Target, a predicted phage-specific transcriptional regulator from Gammaproteobacteria: MNELQFMSLKEVIELVTLKKTAIYDKIKKGEFPPQIRMGGNTIVFIKSELEFYLASKILEKDEKETVQKILEKREETFKPILEMYM

Starting antibody Fv, numbered sequentially along each chain: VH: QVQLVQSGGEVKKPGASVKVSCKASGYTPPQAAYSWVRQAPGQGLEWMGWIIRLLGLTNYEQKFQGRVTMTTDTSTGTAYMELRSLTSDDTAVYYCARNELDSKTKEFKYALGVWGQGTTVTVSS VL: DIQLTQSPDSLAVSLGERATINCKSSQSLFLSTKQRNVLAWYQQKPGQPPKLLIYWASTRESGVPDRFSGSGSGTDFTLTISSLQAEDVAVYYCQQRLVMLSTFGGGTKVDIK

Computed backbone of the complex, before any changes:
Amino acid sequence: MNELQFMSLKEVIELVTLKKTAIYDKIKKGEFPPQIRMGGNTIVFIKSELEFYLASKILEKDEKETVQKILEKREETFKPILEMYM
Amino acid sequence: QVQLVQSGGEVKKPGASVKVSCKASGYTPPQAAYSWVRQAPGQGLEWMGWIIRLLGLTNYEQKFQGRVTMTTDTSTGTAYMELRSLTSDDTAVYYCARNELDSKTKEFKYALGVWGQGTTVTVSS
Amino acid sequence: DIQLTQSPDSLAVSLGERATINCKSSQSLFLSTKQRNVLAWYQQKPGQPPKLLIYWASTRESGVPDRFSGSGSGTDFTLTISSLQAEDVAVYYCQQRLVMLSTFGGGTKVDIK
């Protein structure tokens, strides 16, 4: 995907066919792309990260390594944007 | 190696607008930040502002506020700078340039590593 | 606003000799979170766009010859060409990027004596 798009938890549940509690358990273990808190009780996920996660699952890649790559990509993408504002 | 290719030179009358394009020859990452810098004949470099591809975030130098619009087209990998209400003081070579990360450390360089060839804009009656 | 003042405005140096260009900032360019000075140097040859030489005050960009070096900290910075070559005839600019909108120095023209 060429742009930033968010997904709700409901959309993520439908996409990955996992229950809410399974998703949070996997996040806690570093086995699922972590949520982003927008404020209050609102959380979102990054759509392209879920797509990468699913592709990685289809190719039977290690989930912890997949999540590590996702987090490294977050830093690579967003840290330079913040540094333009320093 | 990324190259930035700019649109050709233009001759404009006072009061007109100009829109300069800047196309990247390779992959443009979502965090790519394009800066626009101009240079009047025989003068130094003047910073105009920047745009980040992701979200279209912009910041313009105060002198150009209200007269400049910077945009990107992700489908073509092209950045644009439009300058309106031209005067003879706007006669210059206009450059696009891109911030790069250090290839080894992946740290932000705080510097413009890739430059377009420049676009000459001449404003005359 | 951070102002950058370059000196001299022009410089004539014999081939093989040392050229020294100074850049002084109205404010410190030291960024404590990075422990580095946020200053860059550019070379602009006639009819060409600028080319990045040095970033973080002293780090040489890939492909830039070893004769180019940057030094200094805080408010006072220097670009040194240890042995001037014919292809080094150009205007040199310093640039700060400590704040969101950058500024350039006025430039220093380097010629062969």

All structures and binding outcomes here are computed predictions, and none comes from an experiment.

## Design 1: H:I52M + H:F108S

Heavy-chain residues carry H:, light-chain residues L:, and unprefixed residues are the target's. H:Ile52 in CDR-H2 packs against Ile81 and Met84, while H:Phe108 in CDR-H3 covers Pro80, Glu83 and Met84. Predicted affinity falls sharply from the starting design, which remains the baseline. No reliable pose emerges. Serine may be too small and polar for this largely nonpolar helix face, though the mutations are not separated.

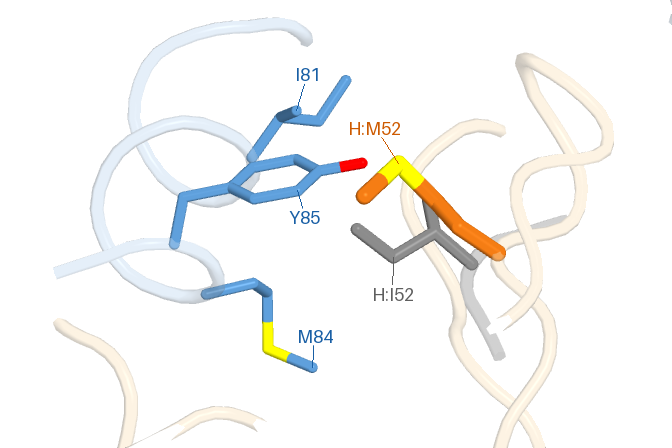
H:I52M beside Ile81, Met84 and Tyr85, with the old side chain gray, the new one orange and target residues blue. Each close-up shows one of several predicted models, with close polar atoms joined by dashes; the discussion ignores those that don't recur across predictions.

## Design 2: H:F108K + L:M100L

H:Phe108 is replaced again, along with L:Met100 in CDR-L3, which touches Tyr85 and shares a backbone hydrogen bond with Met86. The design scores far below the baseline. The model cannot place it confidently. Lysine could in principle pair with Glu83, but its charge may sit poorly against Pro80 and Met84.

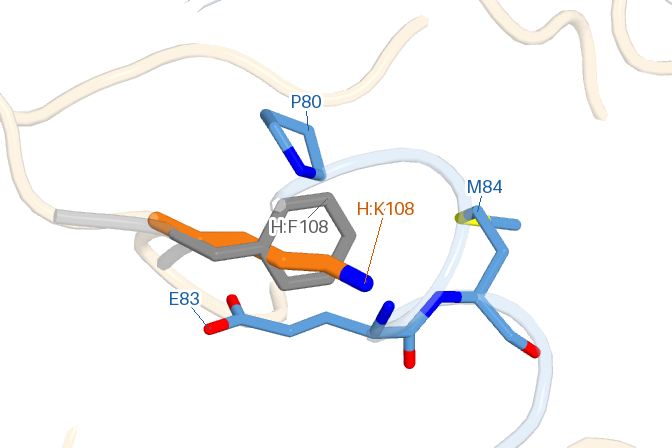
H:F108K, overlaid on the earlier pose, with Pro80, Glu83 and Met84.

## Design 3: H:Q31H + H:E100D

H:Gln31 in CDR-H1 hydrogen-bonds to the Glu76 backbone and touches Thr77, Pro80 and Ile81. H:Glu100 in CDR-H3 has no stable contact. The result is a predicted gain, and both mutations enter the baseline.

H:His31 gives up the hydrogen bond and rests on Pro80 and Ile81, while H:Asp100 stays off the target. Elsewhere, H:Ile52 reaches Tyr85, H:Phe108 gains a backbone hydrogen bond with Glu83, and H:Tyr110 shifts its bond to that residue's backbone. L:Arg97 stops packing against Met84. The flat histidine ring may seat the helix better, although aspartate could also act through loop shape.

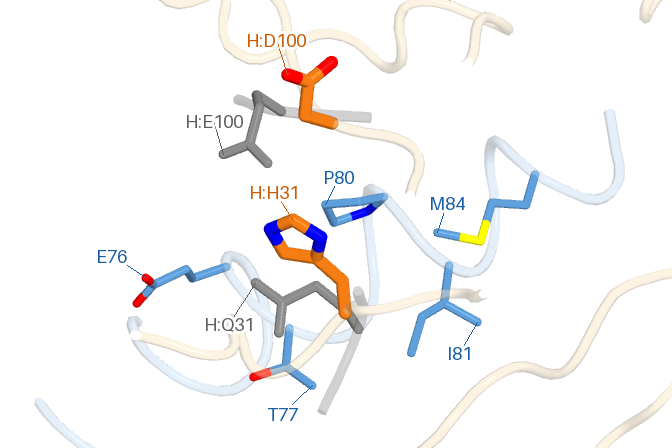
H:Q31H + H:E100D with Glu76, Thr77, Pro80, Ile81 and Met84.

## Design 4: H:Y27H + H:P30R

Both sites lie in CDR-H1, where H:Tyr27 makes no lasting contact and H:Pro30 touches Met1 and Thr77. By the model, this design is much less likely to bind than the baseline. Its pose is uncertain. Arginine may crowd Thr77, or the loop may need the tyrosine for support.

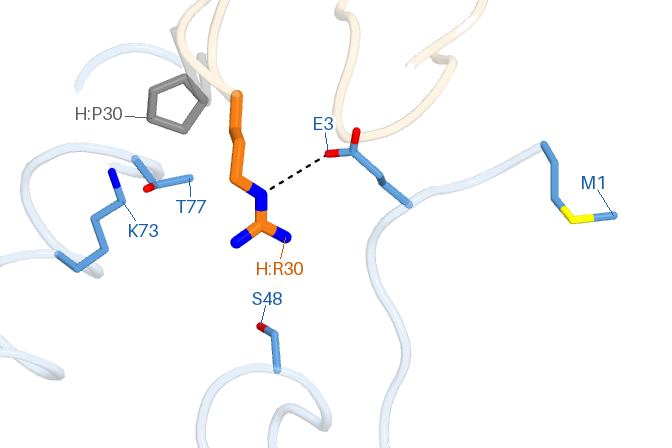
H:P30R with Met1, Glu3, Ser48, Lys73 and Thr77.

## Design 5: H:L55E + H:L101I

H:Leu55 in CDR-H2 meets Leu4, and H:Leu101 in CDR-H3 meets Pro80. A large predicted loss follows, leaving the baseline unchanged. There is no dependable pose. Glutamate brings charge to a hydrophobic contact, a plausible cost, and isoleucine's branching near the backbone could also disturb CDR-H3.

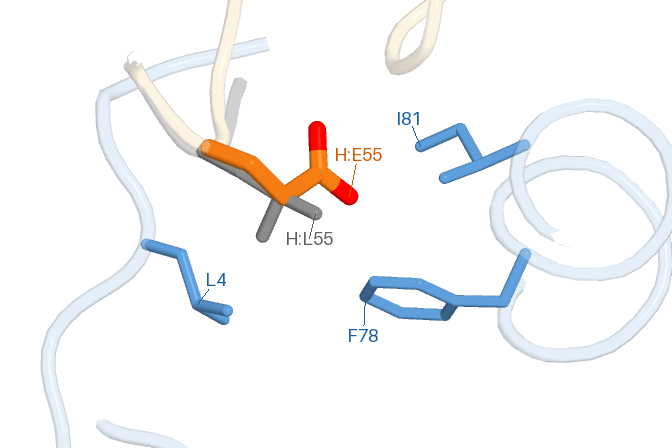
H:L55E, overlaid on the earlier pose, with Leu4, Phe78 and Ile81.

## Design 6: H:L54M + H:L57F

In CDR-H2, H:Leu54 nestles among Glu3, Leu4, Phe78 and Ile81, while H:Leu57 only grazes Tyr85. Predicted affinity drops far below the baseline's. No convincing complex forms. Both replacements are hydrophobic, so shape is the likelier problem: methionine may fit leucine's niche poorly, or phenylalanine may be too bulky.

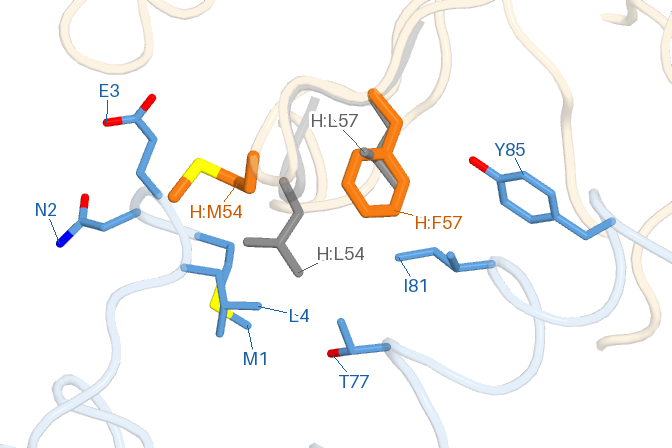
H:L54M + H:L57F, overlaid on the earlier pose, with Met1 to Leu4, Thr77, Ile81 and Tyr85.

## Design 7: L:T33V + L:M100I

L:Thr33 in CDR-L1 touches Met86, and L:Met100 lies against Tyr85. The pair scores well below the baseline, a large loss. The model settles on no pose, and the earlier contacts do not explain why such mild substitutions cost so much.

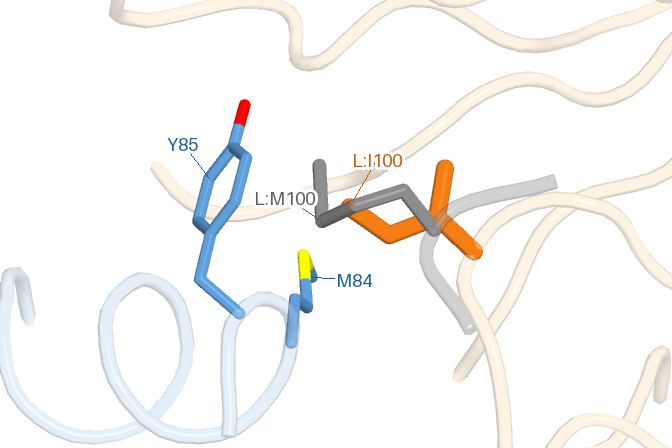
L:M100I with Met84 and Tyr85.

## Design 8: H:I52M + L:M100V

H:Ile52 now spans Ile81, Met84 and Tyr85, and L:Met100 also touches Tyr85. Predicted affinity is about level, so the baseline stays. H:Met52 retains only Ile81, L:Val100 keeps Tyr85, and H:Glu107 comes near the like-charged Glu83. Methionine's being tolerated here points toward H:F108S as the trouble in Design 1.

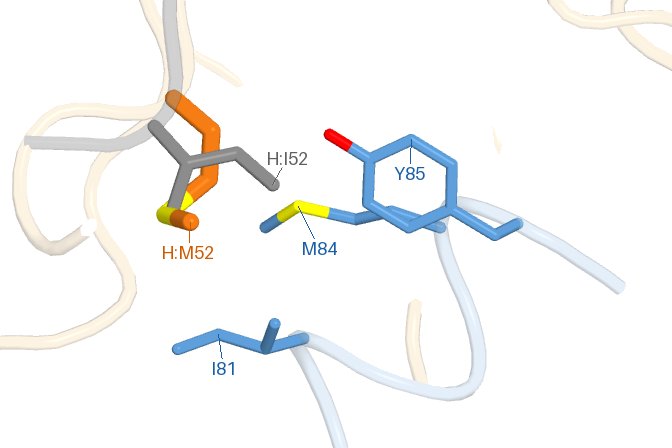
H:I52M with Ile81, Met84 and Tyr85.

## Design 9: H:P30A + L:R97E

H:Pro30 contacts Met1 and Thr77, and L:Arg97 in CDR-L3 hydrogen-bonds to the Met84 backbone. The design scores about the same as the baseline and is not carried forward. H:Ala30 keeps Thr77, L:Glu97 has no stable contact, and L:Val99 gains a backbone hydrogen bond with Met86. The arginine's bond appears dispensable, perhaps because the new one compensates.

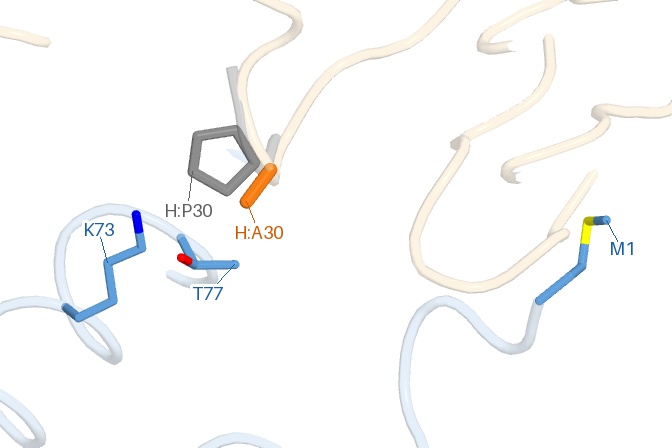
H:P30A with Met1, Lys73 and Thr77.

## Design 10: H:W50Y + H:I52L

These CDR-H2 neighbors both touch Met84, with H:Ile52 also reaching Ile81 and Tyr85. Predicted affinity falls, and the baseline holds. Both new residues keep those partners, but H:Leu55 loses Leu4. A smaller ring or different branching may shift the loop slightly.

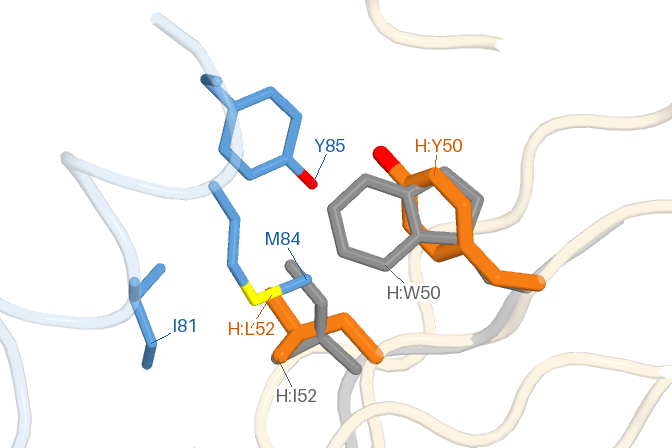
H:W50Y + H:I52L with Ile81, Met84 and Tyr85.

## Design 11: H:L54S + L:R97N

H:Leu54 sits among Glu3, Leu4, Phe78 and Ile81, while L:Arg97 bonds to the Met84 backbone. The model finds this design far less likely to bind than the baseline. No trustworthy pose results. Since Design 9 tolerates losing the arginine, the likelier cause is serine leaving a hydrophobic niche unfilled.

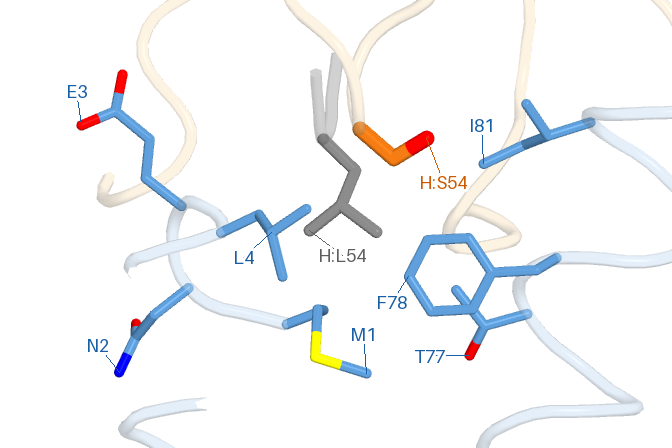
H:L54S, overlaid on the earlier pose, with Met1 to Leu4, Thr77, Phe78 and Ile81.

## Design 12: H:P30A + H:F108L

H:Pro30 touches Met1 and Thr77. H:Phe108 packs against Glu83 and Met84 and has a backbone hydrogen bond with Glu83. This design scores above the baseline and replaces it.

H:Ala30 keeps only Thr77, and H:Leu108 preserves all of phenylalanine's contacts. Alongside the serine and lysine results, this suggests that H:108 needs nonpolar bulk but no aromatic ring. The contacts do not explain the gain, and neither mutation is tested alone.

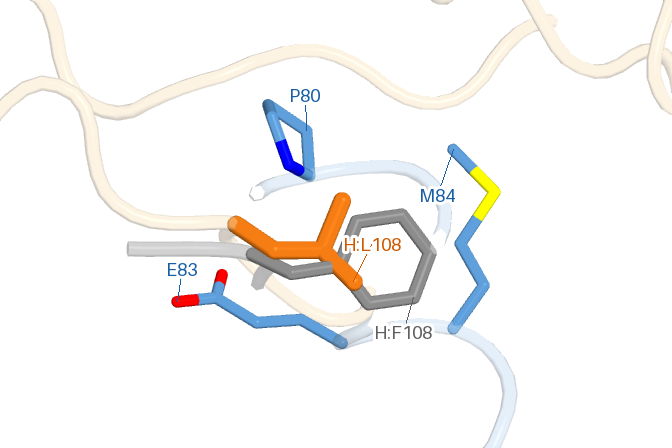
H:F108L with Pro80, Glu83 and Met84.

## Design 13: H:A30S + H:N99K

H:Ala30 rests on Thr77, and H:Asn99 in CDR-H3 just brushes Met84. The outcome is a steep predicted loss against the baseline. The pose is unresolved. A long, charged lysine may not fit beside Met84, though serine's added polarity could contribute.

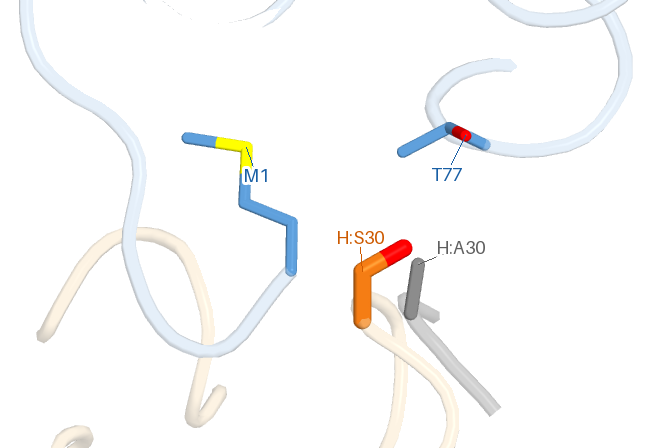
H:A30S with Met1 and Thr77.

## Design 14: H:R53L + L:R97K

Each arginine hydrogen-bonds to target backbone, H:Arg53 in CDR-H2 at Asn2 and L:Arg97 at Met84. The design scores below the baseline and is set aside.

Both bonds disappear: H:Leu53 touches Met1 instead, and L:Lys97 finds no lasting partner. H:Leu54 also loses Glu3, H:Leu108 its bond with Glu83, and H:Tyr110 its packing on Glu83. Leucine's side chain cannot donate a hydrogen bond, so the target's N-terminus may be less well anchored.

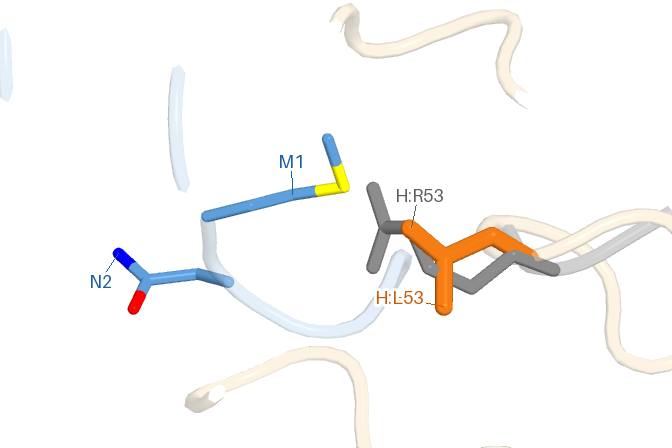
H:R53L with Met1 and Asn2.

## Design 15: L:L31R + L:V99P

Neither L:Leu31 in CDR-L1 nor L:Val99 in CDR-L3 holds a stable contact in the baseline. Predicted affinity rises, and both mutations are kept.

L:Arg31 packs along Met86 and hydrogen-bonds to its backbone, while L:Pro99 meets Tyr85 and Met86. L:Thr33 loses Met86, and H:Leu54 picks up contact with Ile81. Together the new residues seem to secure the target's C-terminal end, arginine supplying a long-reaching donor and proline a rigid nonpolar surface.

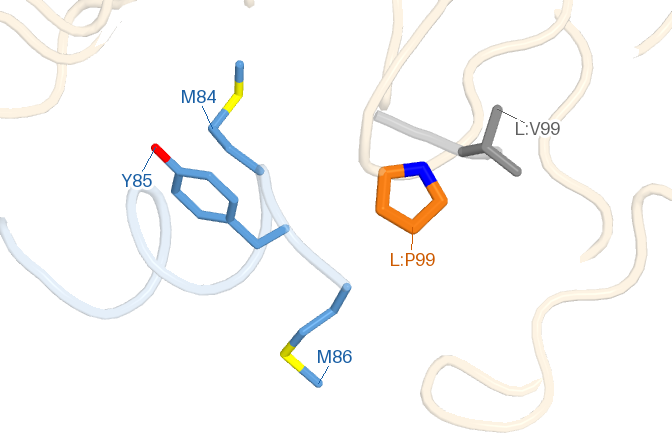
L:V99P with Met84, Tyr85 and Met86.

## What the predictions favor

Design 15 is the best overall, carrying H:P30A + H:Q31H + H:E100D + H:F108L + L:L31R + L:V99P. Its predicted affinity is far above the starting design's, and the model is moderately confident in its interface.

Final sequence: VH: QVQLVQSGGEVKKPGASVKVSCKASGYTPAHAAYSWVRQAPGQGLEWMGWIIRLLGLTNYEQKFQGRVTMTTDTSTGTAYMELRSLTSDDTAVYYCARNDLDSKTKELKYALGVWGQGTTVTVSS VL: DIQLTQSPDSLAVSLGERATINCKSSQSLFRSTKQRNVLAWYQQKPGQPPKLLIYWASTRESGVPDRFSGSGSGTDFTLTISSLQAEDVAVYYCQQRLPMLSTFGGGTKVDIK

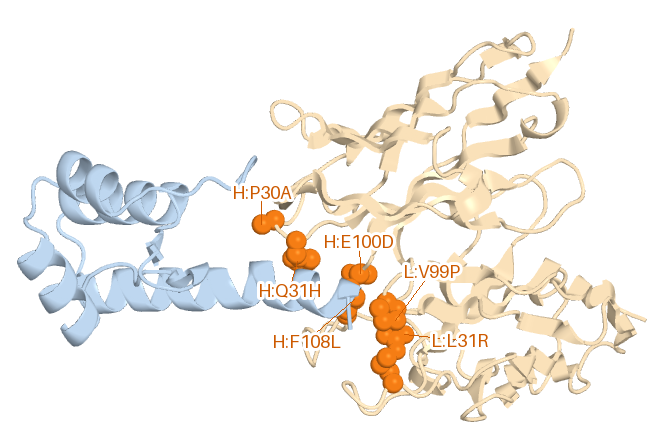
The final complex, with the target pale blue, the binder pale orange and side chains that differ from the start as orange spheres.

The predictions favor close nonpolar packing along the target's C-terminal helix. H:Ala30 and H:His31 offer a small side chain and a flat ring to Thr77 and Pro80, with H:Leu101 also on Pro80. H:Trp50, H:Ile52 and H:Leu108 surround Met84. Leucines at H:54 and H:55 cover the patch formed by Leu4, Phe78 and Ile81, while L:Pro99 and L:Met100 meet Tyr85.

Favored hydrogen bonds mostly involve backbone: H:Arg53 at the N-terminus, H:Leu108 and H:Tyr110 at Glu83, and L:Arg31 at Met86. L:Lys34 adds a salt bridge to Glu83. L:Arg97 appears more replaceable.

Because every design pairs mutations, the cautions are inferences. The predictions disfavor small polar or charged residues at H:54, H:55 and H:108, and long charged ones at H:30 and H:99. Even hydrophobic swaps in CDR-H2 can accompany predicted losses, so shape appears to matter as well as nonpolar character.